Edits to a nanobody modelled against a Pseudoroseomonas antibiotic biosynthesis monooxygenase

The target was an antibiotic biosynthesis monooxygenase from Pseudoroseomonas, or possibly one domain of it. The site spanned helices, loops and a strand near its C-terminus. All structures and effects on binding described here were predictions of a model, plausible but never measured.

Target sequence: MLHVIAEFTARPGQEEALRQALEEVLAPTRAEDGCHEYTLLGDAARPGHLILRETWRDDAALDAHFGQPHMKRLIARFDALLAAPPAIHRLRELG

Starting nanobody sequence: QVQLVESGGGLVQAGGSLRLSCAASGRTLITAVMAWFRQAPGKEREFVAAVFRDGDTDYADSVKGRFTISRDNAKNTVFLQMNSLKPEDTAVYYCAASVLPDFYRKSDFIQYWGQGTQVTVSS

Co-folded model of the target and the binder:
């Protein structure tokens, strides 16, 4: 099992647009082969800092995910929505 | 948008050196990784080298020890110093910029490309 934390920081004024863009990929991503969890979280201390908590079967499933049409469309919007590149952490469970 | 313009390609004898430059302009703050790819005739575009915003680097095995990627953040310019060139290094070299911090080795995940510069290494 591959665990992922992805962090997104919205440009000022794009917080709701970023949330909506990330929400749009939840259902199609959850339907992908090898997706076990895909959950959008808001940082209570920092509006516009959004987090995806994810679980994938393996690296190959995650690689296939980034190639999906819904993900390519999302990534194409990052220039307009994000203040900085997303931070993506690949993690293993310790407890 | 991000625009990328390469320069520095040319013809060189085997064993020689070339230095490629890539000038970046536009919304460069959104790019996580700057990279070089190359495409030889009849082959797919392949990863060569990458440099991250924090200065970390990554290299394809075929170029380790011979090529060095670096960046000048003040000028938004990325360089590829290519030493000990071989005929097998002959290709069109492309500057690339990735929004994603991962997957930069795969051309399908690159959002911004330069037009390419030809490097020809004669035997």
């Amino acid at each position: 099992m591959l665990h992922v934390i992805a962090e997104f920081t919205a440009r000022p004024g794009q917080e709701e647009a970023l949330r909506q863009a990330l929400e749009e990929v939840l259902a199609p991503t959850r339907a992908e082969d090898g997706c076990h969890e895909y959950t959008l979280l808001g940082d209570a201390a920092r509006p516009g800092h959004l987090i995806l908590r994810e679980t994938w079967r393996d690296d190959a499933a995650l690689d296939a995910h980034f190639g999906q049409p819904h993900m390519k469309r999302l990534i194409a919007r990052f220039d307009a929505l994000l203040a900085a590149p997303p931070a993506i952490h690949r993690l293993r469970e310790l407890g | 948008q991000v625009q990328l313009v390469e320069s520095g390609g040319g013809l060189v004898q085997a064993g020689g050196s070339l230095r490629l430059s890539c000038a970046a302009s536009g919304r460069t703050l959104i790019t996580a990784v700057m990279a070089w790819f190359r495409q030889a005739p009849g082959k797919e575009r392949e990863f060569v080298a990458a440099v991250f915003r924090d200065g970390d680097t990554d290299y394809a095995d075929s170029v380790k020890g011979r090529f060095t990627i670096s960046r000048d953040n003040a000028k938004n310019t990325v360089f590829l110093q290519m030493n000990s060139l071989k005929p097998e290094d002959t290709a069109v070299y492309y500057c690339a910029a990735s929004v994603l911090p991962d997957f930069y080795r795969k051309s399908d995940f690159i959002q911004y490309w330069g037009q390419g510069t030809q490097v020809t290494v004669s035997s």

Numbering ran sequentially along each chain and followed no antibody scheme. In the starting model, the nanobody's CDR1 lay against target Arg11, Asp79 and the loop from Leu82 to Pro85. CDR3 covered target helix residues Asp63, Phe66, Gly67, Ile75 and Phe78 and reached strand residues Ile88 and Arg90. Each design was made from, and compared with, the best one so far, called the incumbent. All edits were to the binder.

Design 1 carried Arg27→Val + Ala32→Ile + Asp102→Met and was expected to hurt binding severely. In CDR1, Arg27 had formed a salt bridge with target Asp79 and hydrogen bonds to the target backbone, while Ala32 rested on target Pro85. In CDR3, Asp102 had paired with target Arg90. The variant could not be placed reliably, so its contacts were unknown. Lost charge pairs or crowding at position 32 could have been responsible.

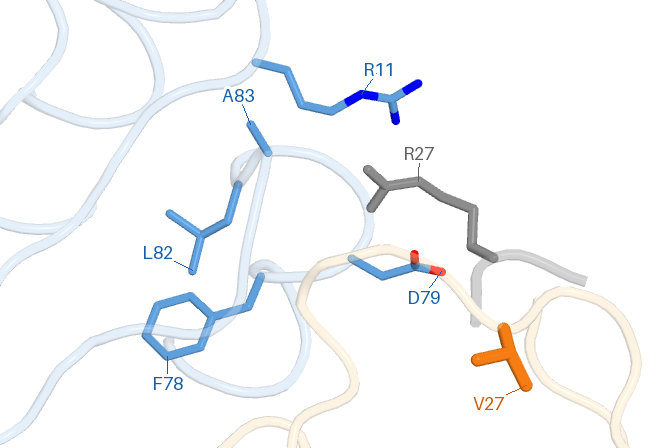
Arg27→Val laid onto the earlier pose near target Arg11, Asp79 and Leu82, with the old side chain gray, the new one orange and target residues blue. Only one of the repeated predictions is pictured each time, with dashes for its possible hydrogen bonds; a bond that most other predictions lack is treated as absent in the text.

Design 2 carried Leu29→Ser + Lys106→Arg, which was expected to help. Ser29 in CDR1, like the leucine, only grazed the target loop around Ala84 and Pro85. In CDR3, Lys106 had brushed target Asp63, whereas Arg106 found no lasting partner, and binder Val99 lost its packing on target Phe78. These contacts did not explain the gain. Both edits entered the incumbent.

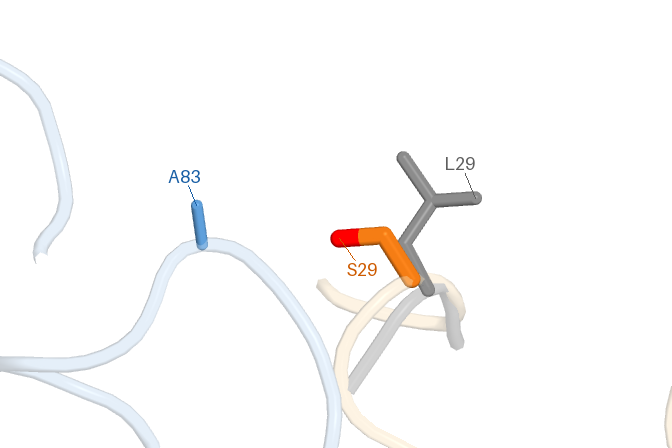
Leu29→Ser beside target Ala83.

In design 3, Ser29→Thr + Leu100→Glu + Asp102→Ser was expected to hurt greatly. No trustworthy pose emerged. Position 29 had been peripheral, but Leu100 in CDR3 had packed on target Phe66 and Ile75, a nonpolar patch where burying a carboxylate would probably be costly. Serine at 102 also lacked the charge to pair with target Arg90.

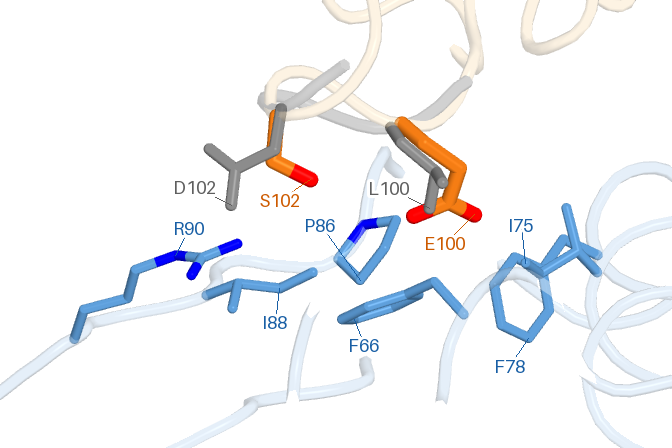
Leu100→Glu and Asp102→Ser laid onto the earlier pose near target Phe66, Ile75 and Arg90.

Design 4 made the single edit Tyr112→Pro, and the expected harm was large. This tyrosine at the end of CDR3 had only just reached target Asp79, and proline made no steady contact. Binder Ile30 and Arg53 picked up packing on target Asp79 and Pro85, respectively. Since so little direct contact was lost, proline may have acted by distorting the base of the loop.

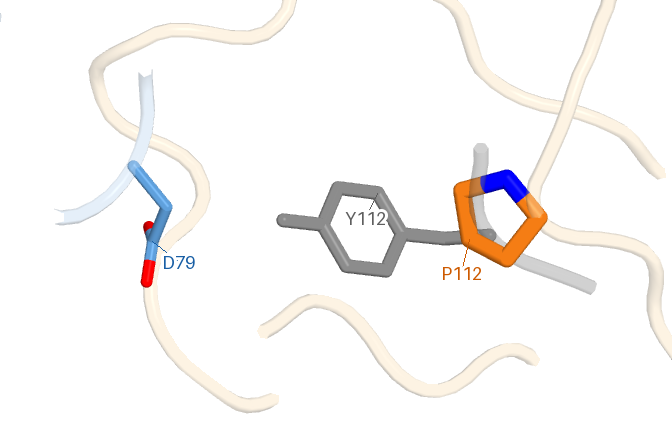
Tyr112→Pro near target Asp79.

Design 5 combined Leu100→Asn + Asp102→Gly and was expected to hurt badly. The model again settled on no dependable arrangement. Asparagine offered a polar amide where leucine had covered target Phe66 and Ile75, and glycine left nothing to pair with target Arg90 while possibly loosening CDR3. The two effects could not be separated.

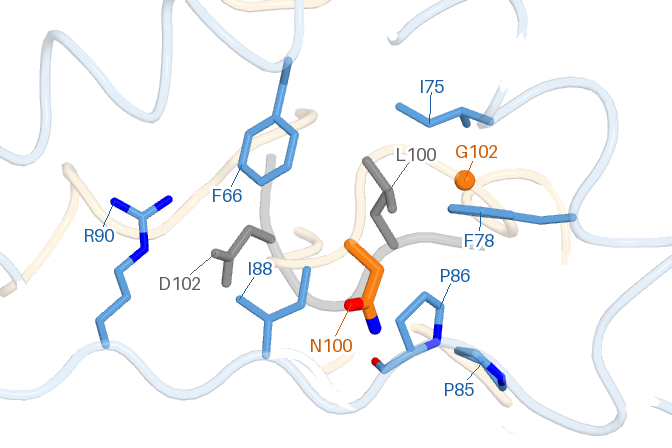
Leu100→Asn and Asp102→Gly with target Phe66, Ile75, Ile88 and Arg90.

For design 6, Asp102→Thr + Phe109→Trp, the expectation was a steep loss of binding. The placement was too uncertain to yield new contacts. Threonine could not reproduce the salt bridge to target Arg90, and tryptophan may have been too bulky for the CDR3 position where phenylalanine had met target Phe66.

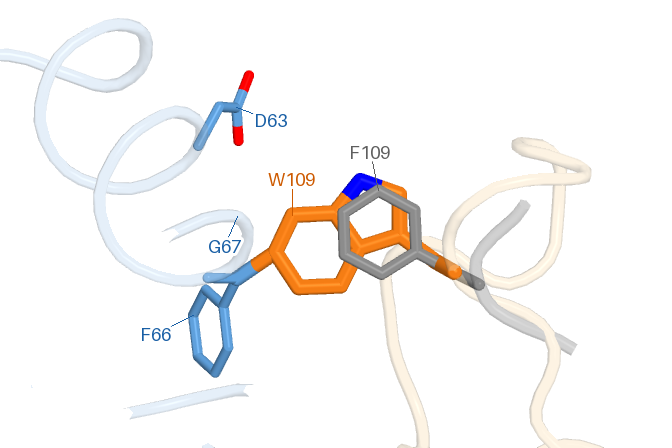
Phe109→Trp near target Asp63, Phe66 and Gly67.

Design 7 introduced Arg27→Trp + Ser29→Tyr, a pair expected to hurt substantially. Trp27 still lay against target Arg11 and Asp79 but lacked arginine's salt bridge and hydrogen bonds. Tyr29 gained a hydrogen bond to target Arg11 and packing on Ala83. Binder Ile30 left target Ala84 and packed on Asp79, while binder Arg53 met target Pro85. The large rings may have displaced CDR1 in a way their new contacts could not offset.

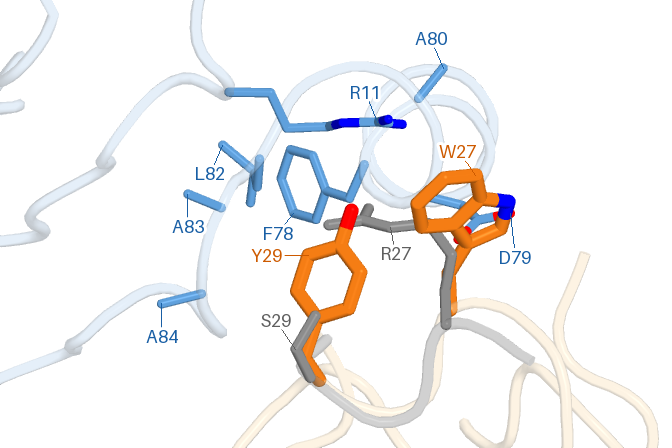
Arg27→Trp and Ser29→Tyr with target Arg11, Asp79, Ala83 and Ala84.

Design 8 introduced Phe103→Leu + Ser107→Ala + Phe109→Met, together expected to help. Within CDR3, Leu103 kept the packing on target Asp63 and Phe66, Met109 kept that on Phe66, and position 107 had no stable partner before or after. Less bulky, more flexible side chains may have fitted better around the target's ring, although no edit could be credited alone. All three were carried forward.

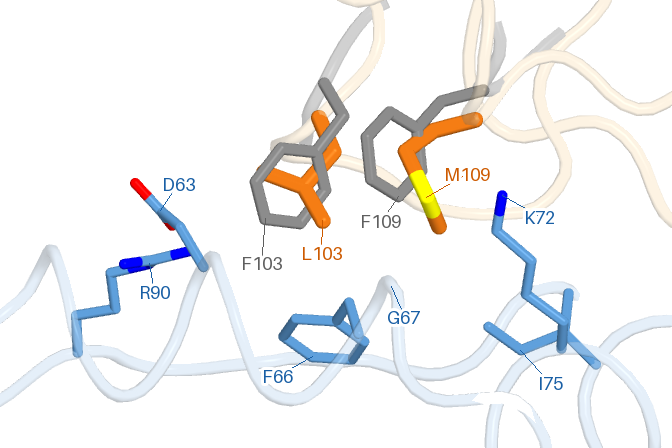
Phe103→Leu and Phe109→Met around target Asp63, Phe66 and Gly67.

With Asp102→Phe + Arg106→Asn + Tyr112→Pro, design 9 was expected to hurt heavily. Phe102 traded the salt bridge to target Arg90 for packing on Phe66 and Ile88. Asn106 lost a hydrogen bond to the backbone of target Asp63 that Arg106 made in the current incumbent. Pro112 again lost touch with target Asp79, with the same gains at binder Ile30 and Arg53 as in design 4, and binder Leu100 and Gln111 both came off target Ile75. The proline had been damaging on its own, so the cost of the other edits remained unclear.

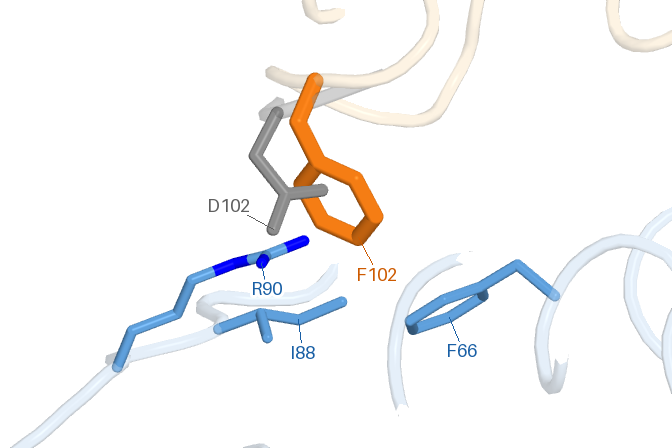
Asp102→Phe with target Phe66, Ile88 and Arg90.

Design 10 paired Arg27→Asp + Gln111→Val and was expected to hurt. The charge reversal exchanged partners: Arg27 had bridged to target Asp79 while sitting near the like-charged Arg11, and Asp27 bridged to Arg11 while sitting near Asp79. The backbone hydrogen bonds disappeared, though binder Ile30 gained packing on target Asp79. In CDR3, the shorter Val111 only skimmed target Ile75, on which glutamine had packed. Either edit could have caused the decline.

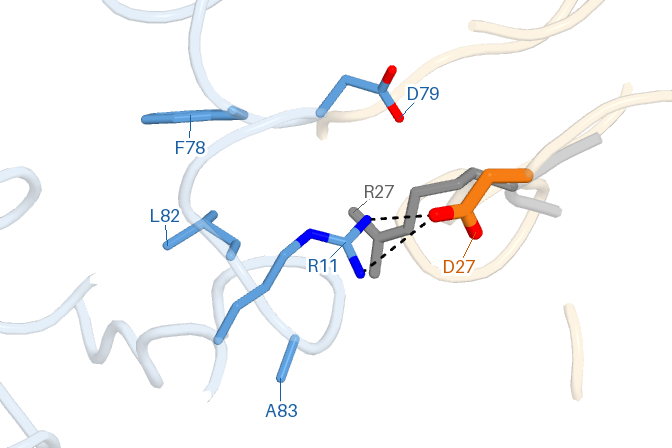
Arg27→Asp near target Arg11 and Asp79.

Design 11 carried Thr31→Phe, which was expected to make little difference. Both side chains at this CDR1 position merely grazed target Pro85, suggesting that the ring found little to cover. Binder Arg53 gained packing on that proline, and framework Gln1 lost its backbone hydrogen bond to target Asp79. The incumbent was retained.

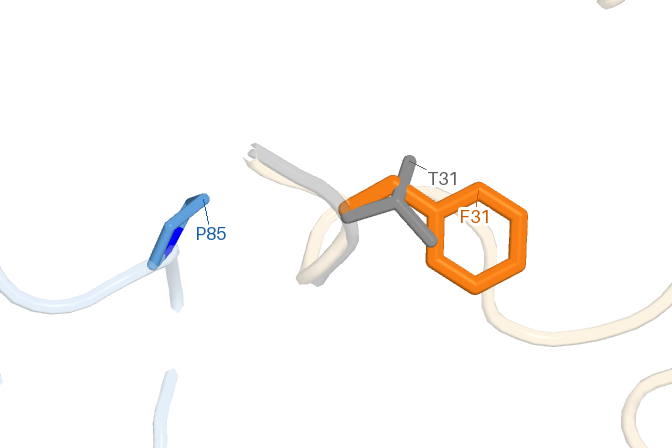
Thr31→Phe beside target Pro85.

In design 12, Ser29→Phe + Ile30→Met + Pro101→Ile was expected to hurt a great deal. Phe29 remained marginal, and Met30 preserved isoleucine's packing on target Phe78, Leu82 and Ala84 while adding Pro85. The visible losses were in CDR3, where Ile101 gave up proline's contact with target Ile88 and binder Leu100 left target Phe66. The rigid proline may have held its neighbor in place, although it was not tested alone.

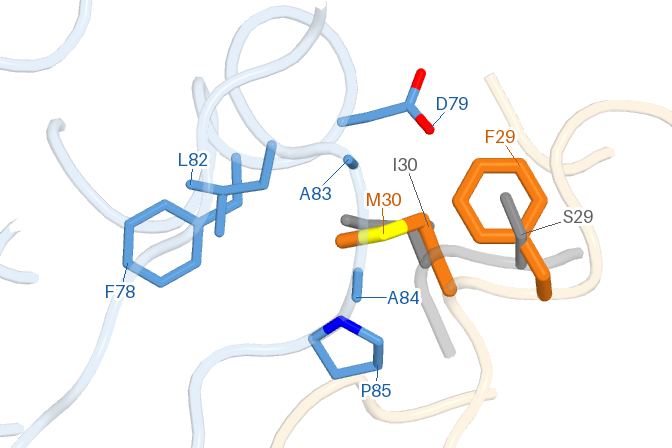
Ile30→Met and Ser29→Phe with target Phe78, Leu82, Ala83, Ala84 and Pro85.

Design 13 made one edit, Met109→Ser, and it was expected to hurt. Methionine had packed on target Phe66, whereas the short, polar serine held no contact. With no other edit involved, this suggested that position 109 contributed by covering the ring with a nonpolar side chain.

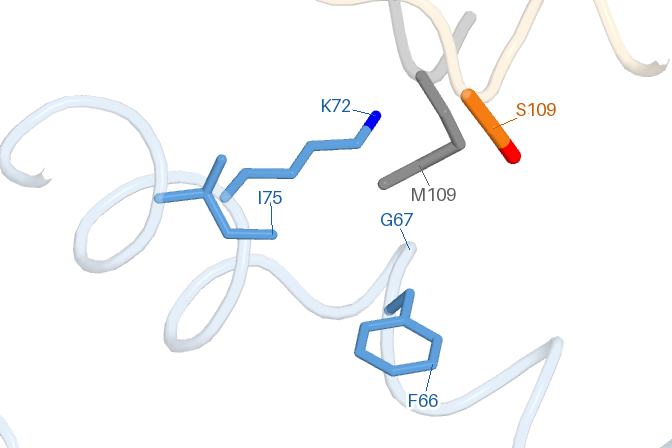
Met109→Ser near target Phe66, Gly67 and Ile75.

Design 14 combined Ser29→Gly + Ile30→Trp + Leu103→Trp, and the expected damage was severe. Gly29 lost serine's faint contact with the target loop. Trp30 left target Leu82 but reached Pro85 and hydrogen-bonded to Asp79. Trp103 spread from target Asp63 and Phe66 onto Leu62, Ile88 and Arg90, and hydrogen-bonded to Asp63. However, binder Arg27 lost its hydrogen bond to the backbone of target Asp79, and binder Pro101 came off target Ile88. The tryptophans may have made their contacts by pushing neighbors out of position.

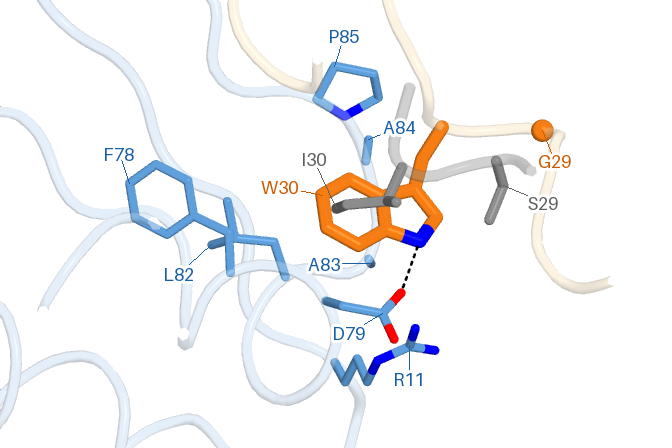
Ile30→Trp and Ser29→Gly with target Phe78, Asp79, Leu82, Ala84 and Pro85.

For design 15, Arg27→Ala, binding was expected to stay about the same. Alanine kept only packing on target Asp79, shedding the salt bridge and hydrogen bonds but also the repulsion from target Arg11. Binder Ile30, Val99 and Met109 gained packing on target Asp79, Pro86 and Gly67, respectively. The arginine thus appeared dispensable, and its removal alone was unlikely to explain designs 1, 7 and 10. The incumbent kept Arg27.

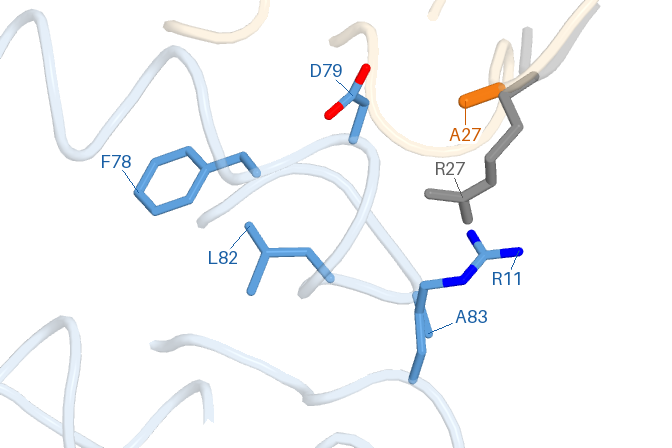
Arg27→Ala near target Arg11, Asp79 and Leu82.

Design 16 carried Leu103→Glu, which was expected to help. Glutamate retained leucine's packing on target Asp63 and Phe66 and added a salt bridge to target Arg90, already the partner of binder Asp102. That attraction apparently outweighed the nearby negative charge of Asp63. Binder Leu100 also gained packing on target Phe78, and binder Tyr112 formed a hydrogen bond to target Asp79. The edit was kept.

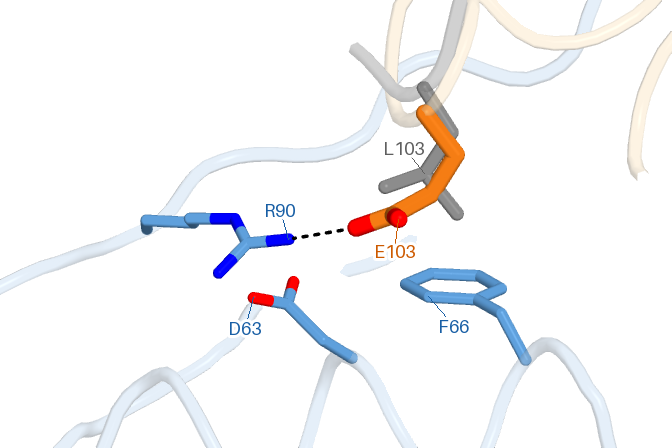
Leu103→Glu with target Asp63, Phe66 and Arg90.

Design 16 was the best overall, with a confidently modelled interface and predicted binding far better than that of the start. Its net edits were Leu29→Ser + Phe103→Glu + Lys106→Arg + Ser107→Ala + Phe109→Met. Its modelled contacts also included a salt bridge from binder Asp108 to target Lys72.

Final nanobody sequence: QVQLVESGGGLVQAGGSLRLSCAASGRTSITAVMAWFRQAPGKEREFVAAVFRDGDTDYADSVKGRFTISRDNAKNTVFLQMNSLKPEDTAVYYCAASVLPDEYRRADMIQYWGQGTQVTVSS

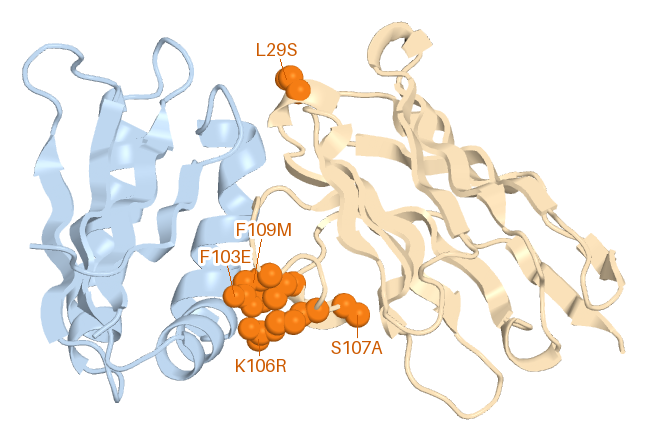
The final complex, with the target pale blue, the binder pale orange and side chains that differ from the start as orange spheres.

Overall, the predictions favored a CDR3 that covered the target's nonpolar helical patch and presented negative charge to its Arg90. Binder Leu100 lay on target Phe66, Ile75 and Phe78, and position 109 suited a nonpolar residue such as methionine against Phe66. Glutamate was preferred to leucine at binder position 103, beside Asp102. Every design that replaced Asp102, Leu100 or Pro101 fared far worse, though always with other edits present. In CDR1, the favored designs kept Ile30 on target Phe78, Leu82 and Ala84, with a small residue at 29, while position 27 tolerated alanine and position 31 phenylalanine. The predictions argued most directly against proline at 112 and serine at 109. Less certainly, they disfavored polar residues at 100, loss of the acid at 102, and combinations that placed large aromatics at 27, 29 or 30, even when these added contacts.